Target, a transcobalamin-like C-terminal domain-containing protein from Candidatus Zambryskibacteria (possibly just one domain of it): MKYYRIGLLVLVALGLFIYTNRTIPIEKNINQEVVQAGATSLTIENLYTGKTVLISENETVLEMLEKLDLEDPQVRLSTKEYSGLGVLVESINGKKNGTDSKYWQYKVNDIMPQIGADKYKLKNGDRVEWYFDQSLF

Starting binder, an antibody Fv: VH: EVQLVESGGGLVQPGGSLRLSCAASGFFLSGPIVHWVRQAPGKGLEWVGAIDTGTGKTNYADSVKGRFTISADTSKNTAYLQMNSLRAEDTAVYYCARSSFVIGGGLMVYWGQGTLVTVSS VL: DIQMTQSPSSLSASVGDRVTITCRASQVIRDTLAWYQQKPGKAPKLLIYAASYLFSGVPSRFSGSGSGTDFTLTISSLQPEDFATYYCQQYYSVPYTFGQGTKVEIK

Structure prediction before any mutation:
Amino acid sequence: MKYYRIGLLVLVALGLFIYTNRTIPIEKNINQEVVQAGATSLTIENLYTGKTVLISENETVLEMLEKLDLEDPQVRLSTKEYSGLGVLVESINGKKNGTDSKYWQYKVNDIMPQIGADKYKLKNGDRVEWYFDQSLF
Amino acid sequence: EVQLVESGGGLVQPGGSLRLSCAASGFFLSGPIVHWVRQAPGKGLEWVGAIDTGTGKTNYADSVKGRFTISADTSKNTAYLQMNSLRAEDTAVYYCARSSFVIGGGLMVYWGQGTLVTVSS
Amino acid sequence: DIQMTQSPSSLSASVGDRVTITCRASQVIRDTLAWYQQKPGKAPKLLIYAASYLFSGVPSRFSGSGSGTDFTLTISSLQPEDFATYYCQQYYSVPYTFGQGTKVEIK
């Protein structure tokens, strides 16, 4: 008899826990990925200066470029995947890595991330700058 | 598949010279930093120096500065370590390693198998 | 020059154990910290970059944490193939420097 009443209380508590948590995390994440709008400021050397770009939740720096590439023929994005490291941006606007010993690099909020653009998740208010320069050494 | 192969190691007397080669195959699209790293028998890793193959800029550890020279021939996809005025403490396995521009130039992503340099009378 | 100090210098552990290795930089290096695994007679292999990012093909039992000066490599459940020497490396500025290594041995 004791175990039956304890078992019932556990089932009721579990049911309430599942009910109260069943929709908020999942639907919120799904809805925010599909409909979430945030804004970034994007600068690309010789192409954009402080362009406002609307972003989805968890959108990466690379996904933002890919989206713009579909919309603006001047972007002319080219990428290459490096196994284990992620995706390298090879060219933007007809400038290809290696030209004059310069390479595409990016900063977010004035800091050069130590991860590929395909891994950097944007937040509302981020300032993204793409520039074509020699590697820092 | 990226491969780096060092060569040119061997036995040399103190005060002698040796040139190591690091040949790369299987890629390349960026102008990454090529590093030389050595490991004395039973010891840890020591960075020797590096070259930016795009600009030709070099940097060296103080322990080898003035004695070692790093160069690259991009047409042969090969970097070199010229070692002069060799000393017993230069005895080590020498590795070449390459960075990638996806991540900073000081990160050593691809490593060769190493070549042994023994400096002994 | 930035000095990297690893702790412990060696440890003995059994298969299945949780292993933690620490690395301290003599000055702030933000997240420019890598971890390498080296087995006897072999070249080092990259495990972790940017302090916490797993290199492709590295098992998920490996993880890295830390920022600034204090960093940790964790192996959540040690496997037979994980017995090796582990090195941290800063790539914040030249000269690039390694910790002295941590040898992980079978108990």

The site took in strand residues such as Y82, L85, L88 and Y103, the loop from I111 to G116, K119 on a helix, and the tail from Q134 to F137. At the start, heavy-chain CDR1 and CDR2 surrounded F137, heavy-chain CDR3 lay over the strands, and the light chain met G84, L85, Q114, I115 and K119. Binder residues carry H: or L: and are numbered sequentially along each chain, while target residues have no prefix. All structures and binding effects here were computed rather than measured, and could be mistaken.

In trial 1, H:F101I+L:D31N made the binder more potent in the prediction. The phenylalanine in heavy CDR3 had rested on L88 and Y103, and the smaller isoleucine kept Y103 while trading L88 for S135. In light CDR1, the aspartate had leaned on Q114, whereas asparagine hydrogen-bonded to the P113 backbone, plausibly because an amide can donate to a carbonyl and a carboxylate cannot. L:A50 lost touch with Q114. Neither edit could be credited alone, and both were carried forward.

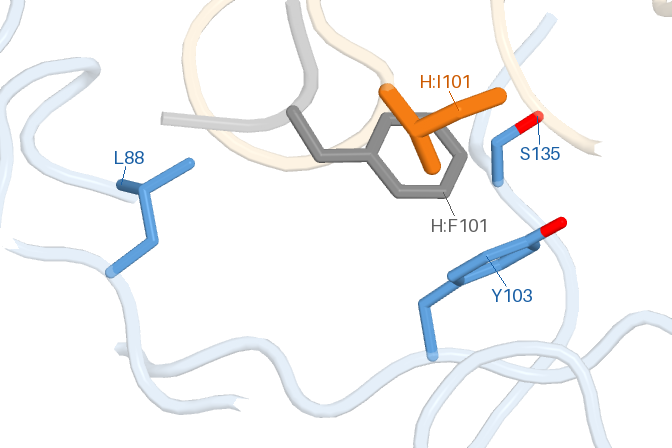
H:F101I near L88, Y103 and S135, with the old side chain in gray, the new one in orange and target residues in blue. Here and below, any dashes link polar atoms that lie close in one sampled model; some don't hold up in repeat predictions, and the text doesn't count them.

Trial 2, H:G31N+H:I101E+L:N31D, was a predicted loss for binding. Glutamate at H:101 left Y103 and S135 to hydrogen-bond with Y82 and lie against L88. Restoring the light-chain aspartate removed the bond to P113, and H:N31 in CDR1 made no lasting contact where glycine had grazed Y103. H:V102 gained packing around L85, but L:Y53 lost K119. Putting a charge among greasy residues may have cost more than the new bond repaid, though the edits were not separated.

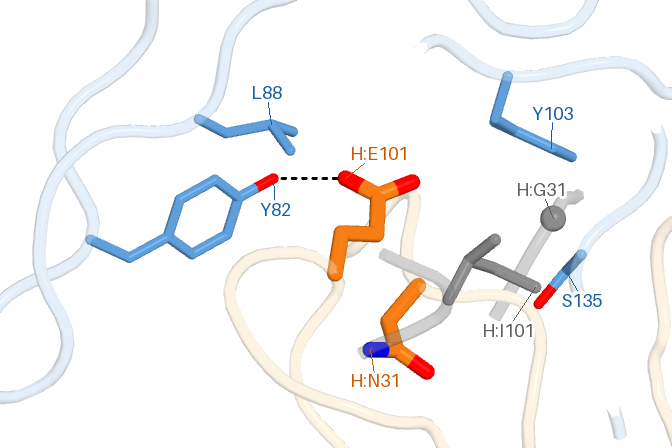
H:I101E and H:G31N with target residues Y82, L88, Y103 and S135.

Trial 3, H:G54I, came out as a computed step back from the best design so far. This CDR2 glycine had hydrogen-bonded to S101 through its backbone, and with isoleucine the complex could not be placed reliably. Glycine permits close approaches and backbone angles that a branched side chain does not, so the loop probably needed one or the other.

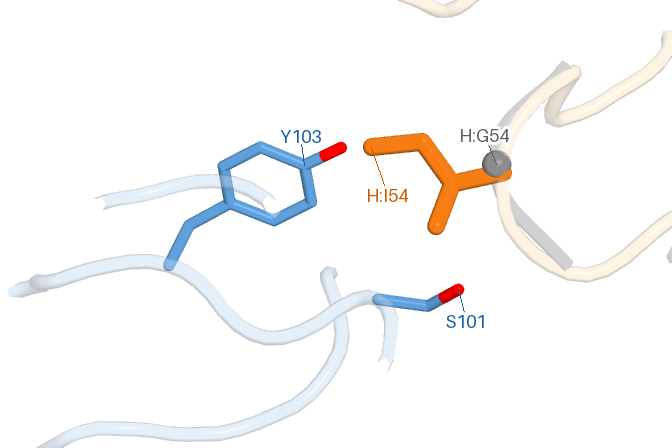
H:G54I near S101 and Y103, with the variant overlaid on the earlier design's pose.

When H:I33V went in for trial 4, predicted affinity fell. The shorter CDR1 side chain still touched F137, and CDR3 picked up contacts with L88 and Y82, but H:D52 lost its hydrogen bond to S135. Isoleucine's extra carbon may have helped seat the target's tail.

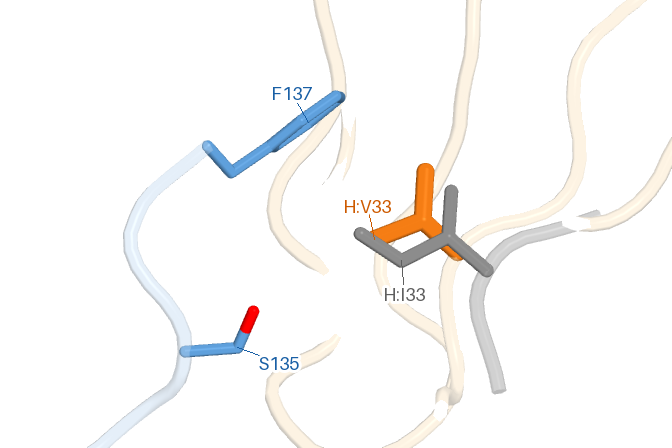
H:I33V beside S135 and F137.

In trial 5, L:T32S+L:Y49D left the binder far less potent as modelled. The CDR1 threonine had sat against Q114 and the framework tyrosine against L85, and the variant had no dependable pose. Swapping an aromatic ring for a short acid next to a leucine looked the likelier culprit, but this pair could not establish that.

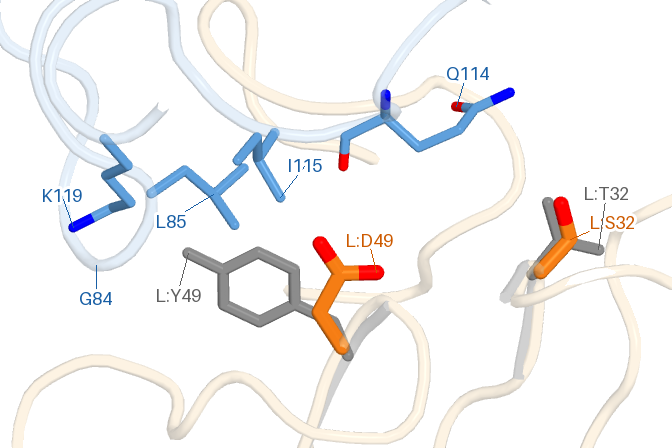
L:Y49D and L:T32S overlaid on the earlier design's pose, with G84, L85, Q114, I115 and K119.

Trial 6, H:D52N+H:I103L+L:T32S, was computed to be a loss for binding. Locally it looked harmless: H:N52 stayed on F137 and bonded to the S135 backbone, H:L103 in CDR3 covered L85 and I115 as isoleucine had, and L:S32 hydrogen-bonded to Q114. The whole pose moved, however. L:Y91 reached Q114 and L:V94 reached F137, while the H:G54 bond to S101, the L:N31 bond to P113 and the L:Y49 contact with L85 all disappeared. Which edit caused the shift was unclear.

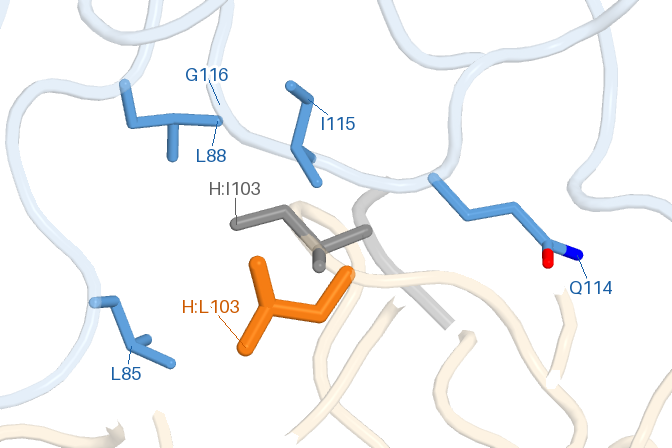
H:I103L among L85, L88, Q114, I115 and G116.

Trial 7, H:I51L, brought no real predicted change from the best design so far and was not kept. Both side chains at this CDR2 position only brushed F137, so their shape apparently mattered little. New contacts from H:S30 to Y82 and H:P32 to Y103 brought no evident benefit.

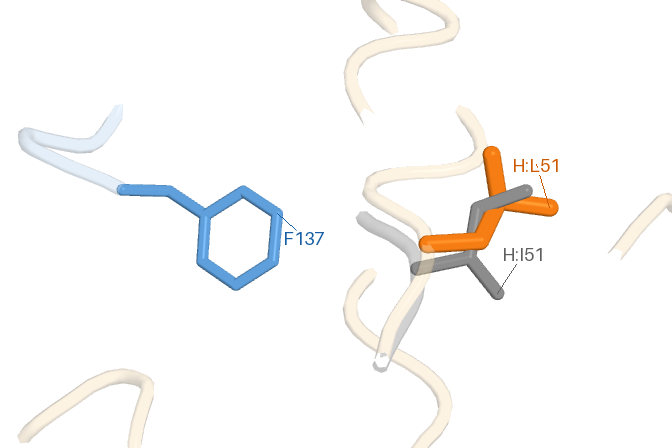
H:I51L and target residue F137.

With H:I51L+H:V109E in trial 8, modelled affinity dropped. H:L51 again just brushed F137. Glutamate in CDR3 still lay against L85, as valine had, and the H:D52 bond to S135 was lost. Since H:I51L alone had been neutral, the glutamate was the probable cause, perhaps because a carboxylate pressed against leucine sheds water without finding a partner.

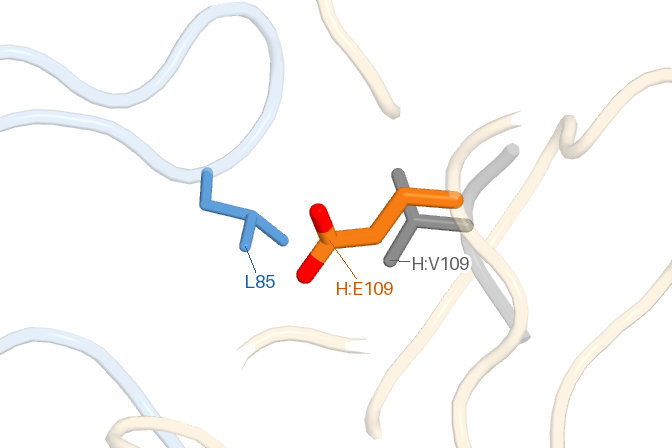
H:V109E next to L85.

In trial 9, H:Y110N+L:Y53R was predicted to make the binder much less potent. H:Y110, at the end of CDR3, had hardly reached S83, while L:Y53 in CDR2 had covered I115 and K119. No trustworthy pose remained. Arginine would have removed a flat packing surface and put a positive charge beside a lysine, although losing H:Y110 could also have unsettled its loop.

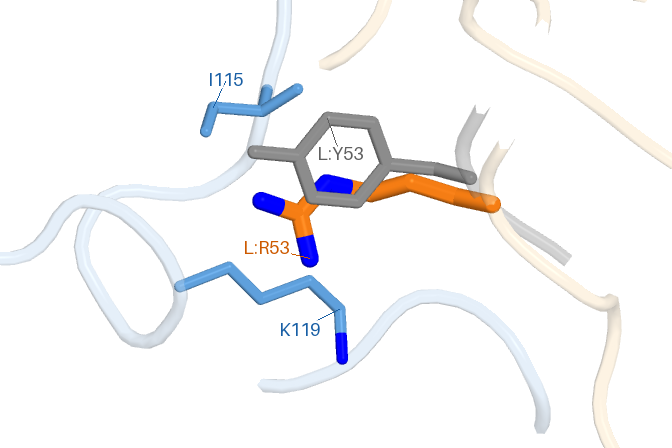
L:Y53R with I115 and K119.

Trial 10, L:T32V, was a predicted gain for binding and was carried forward. Valine has nearly the shape of threonine, with a methyl in place of the hydroxyl, and it lay against Q114 just as threonine had. The gain came even though L:N31 lost its bond to P113. The contacts did not explain it, but a nonpolar group may have been easier to bury against the glutamine's carbon chain.

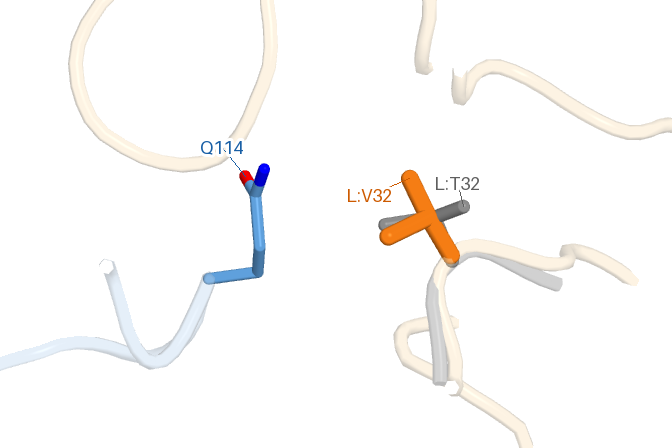
L:T32V against Q114.

Trial 11, H:F27W+H:A50V+L:Y49R, fell far behind the best design so far in the calculation. Tryptophan in heavy CDR1 gave up the phenylalanine's contact with K80, and valine in heavy CDR2 stayed on F137 like the alanine before it. L:R49 exchanged packing on L85 for a hydrogen bond to the G84 backbone, while H:S100 came up against L85. This was a second large drop involving L:Y49, again confounded by other edits.

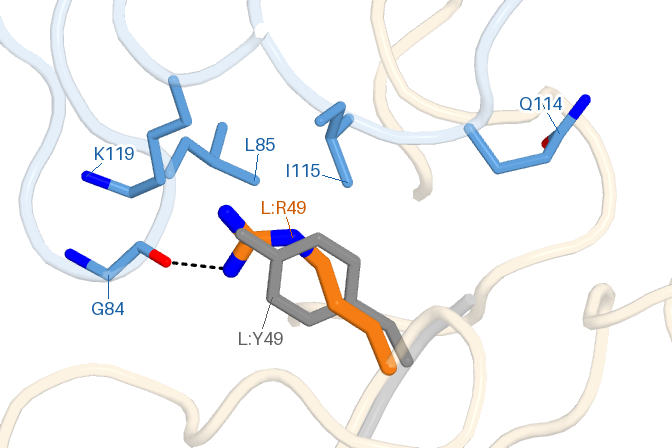
L:Y49R with G84, L85, Q114, I115 and K119.

When H:G104S was tried in trial 12, predicted affinity held about level, and the edit was not adopted. Glycine and serine at this CDR3 position both only skimmed Q114. H:I101 gained Y82 and H:I103 gained Q114, while H:F27 lost K80. There seemed to be room for a small side chain, but little for it to do.

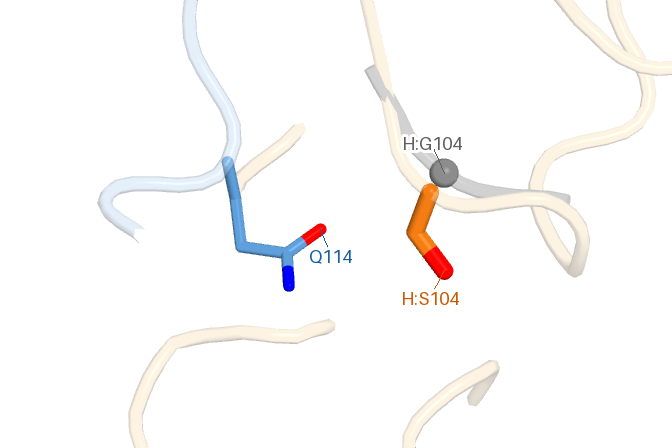
H:G104S near Q114.

In trial 13, H:I33F+H:A50S+L:Y96N lowered the binder's expected potency. Phenylalanine spread across S135, L136 and F137, where isoleucine had touched only F137. But H:S50 lost the alanine's hold on F137, and L:N96 in CDR3 lost the tyrosine's faint contact with it. H:V102 gained L85, while H:F27 left K80 and L:S56 lost a backbone hydrogen bond with G84. Making the surroundings of F137 more polar may have outweighed the larger ring, or the ring itself may have fitted poorly.

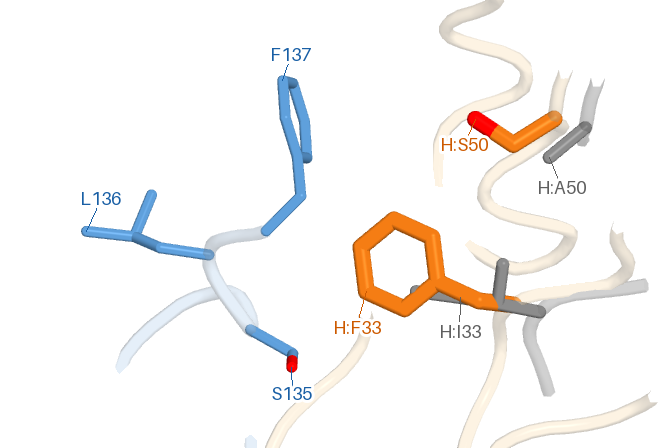
H:I33F and H:A50S around S135, L136 and F137.

Trial 14, L:Y49H, was a large predicted loss for binding. The tyrosine had lain on L85, and with histidine the model could not settle on a pose. This time the position was isolated, and even another aromatic ring did not substitute. Together with the aspartate and arginine variants, that suggested L85 needed the broad, largely nonpolar face of tyrosine.

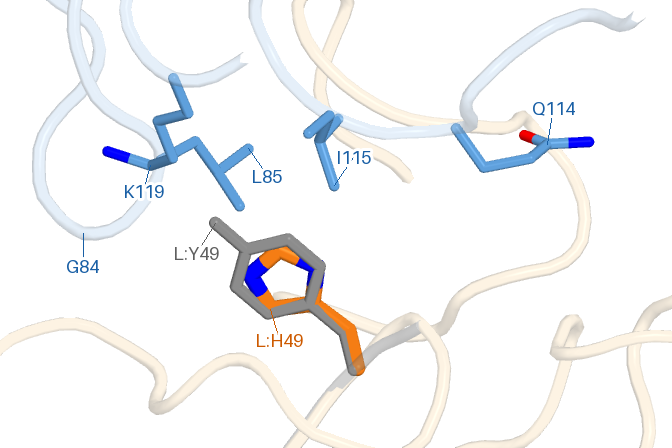
L:Y49H overlaid on the earlier design's pose, with G84, L85, Q114, I115 and K119.

Trial 15, H:L29S+H:G31N+H:G104S, was a computed improvement on the best design so far and was kept. The CDR1 leucine had packed against Y82, whereas serine only grazed Y103. H:N31, like the glycine, had no stable contact, and H:S104 still skimmed Q114. L:A50 regained Q114 and H:F27 lost K80. H:G104S alone had been neutral, which pointed toward the CDR1 edits or the combination. Their own contacts did not account for the gain, but the loop may have resettled, since H:F28 now lay on Y82 and H:S30 hydrogen-bonded to N97.

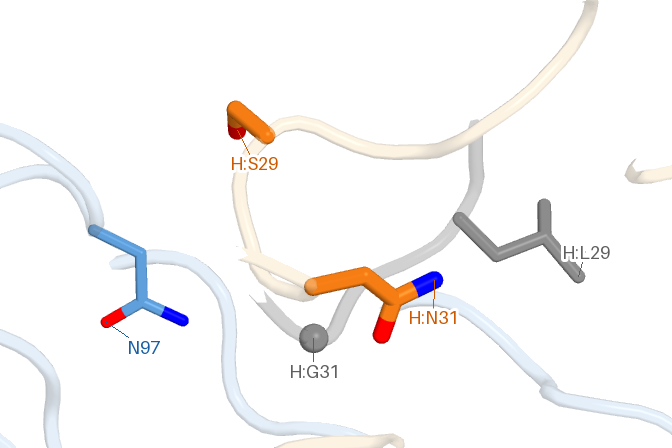
H:L29S and H:G31N near N97, with the old binder overlaid on the new pose.

That design was the overall best, carrying H:L29S+H:G31N+H:F101I+H:G104S+L:D31N+L:T32V. It was predicted to bind far better than the start, with moderate confidence in its modelled interface.

Final binder: VH: EVQLVESGGGLVQPGGSLRLSCAASGFFSSNPIVHWVRQAPGKGLEWVGAIDTGTGKTNYADSVKGRFTISADTSKNTAYLQMNSLRAEDTAVYYCARSSIVISGGLMVYWGQGTLVTVSS VL: DIQMTQSPSSLSASVGDRVTITCRASQVIRNVLAWYQQKPGKAPKLLIYAASYLFSGVPSRFSGSGSGTDFTLTISSLQPEDFATYYCQQYYSVPYTFGQGTKVEIK

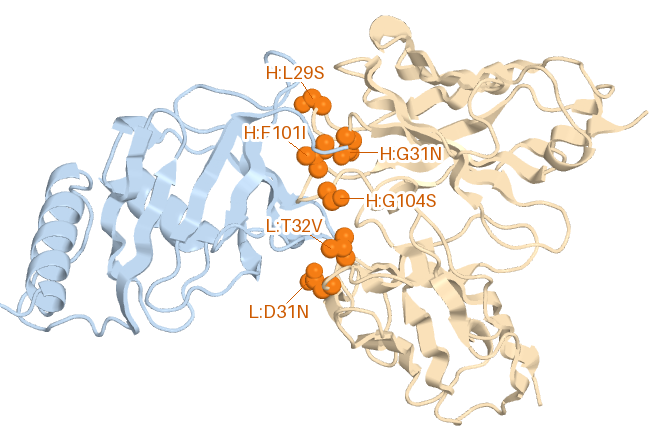
The whole final complex, with the target in pale blue, the binder in pale orange and side chains that differ from the start as orange spheres.

For this target, the predictions favored nonpolar cover on L85, above all from tyrosine at L:49, supported by H:V109 and L:F55. They favored F137 enclosed by H:I33, H:A50 and the CDR2 residues H:D52, H:K57 and H:N59, with glycine at H:54 to bond to S101. Valine suited L:32 against Q114 better than threonine did. The best design also had isoleucine at H:101 on Y103, tyrosine at L:53 across I115 and K119, and small polar residues at H:29 and H:31, though none of these was tested alone.

The predictions argued against replacing L:Y49 with a charged or more polar residue, shortening H:I33 and adding bulk at H:54. With less certainty, they disfavored acids at H:101 and H:109, arginine at L:53 and polar substitutions around F137. New hydrogen bonds appeared in several designs that fared worse, so the modelled interface seemed to reward keeping its hydrophobic patches covered more than adding polar contacts.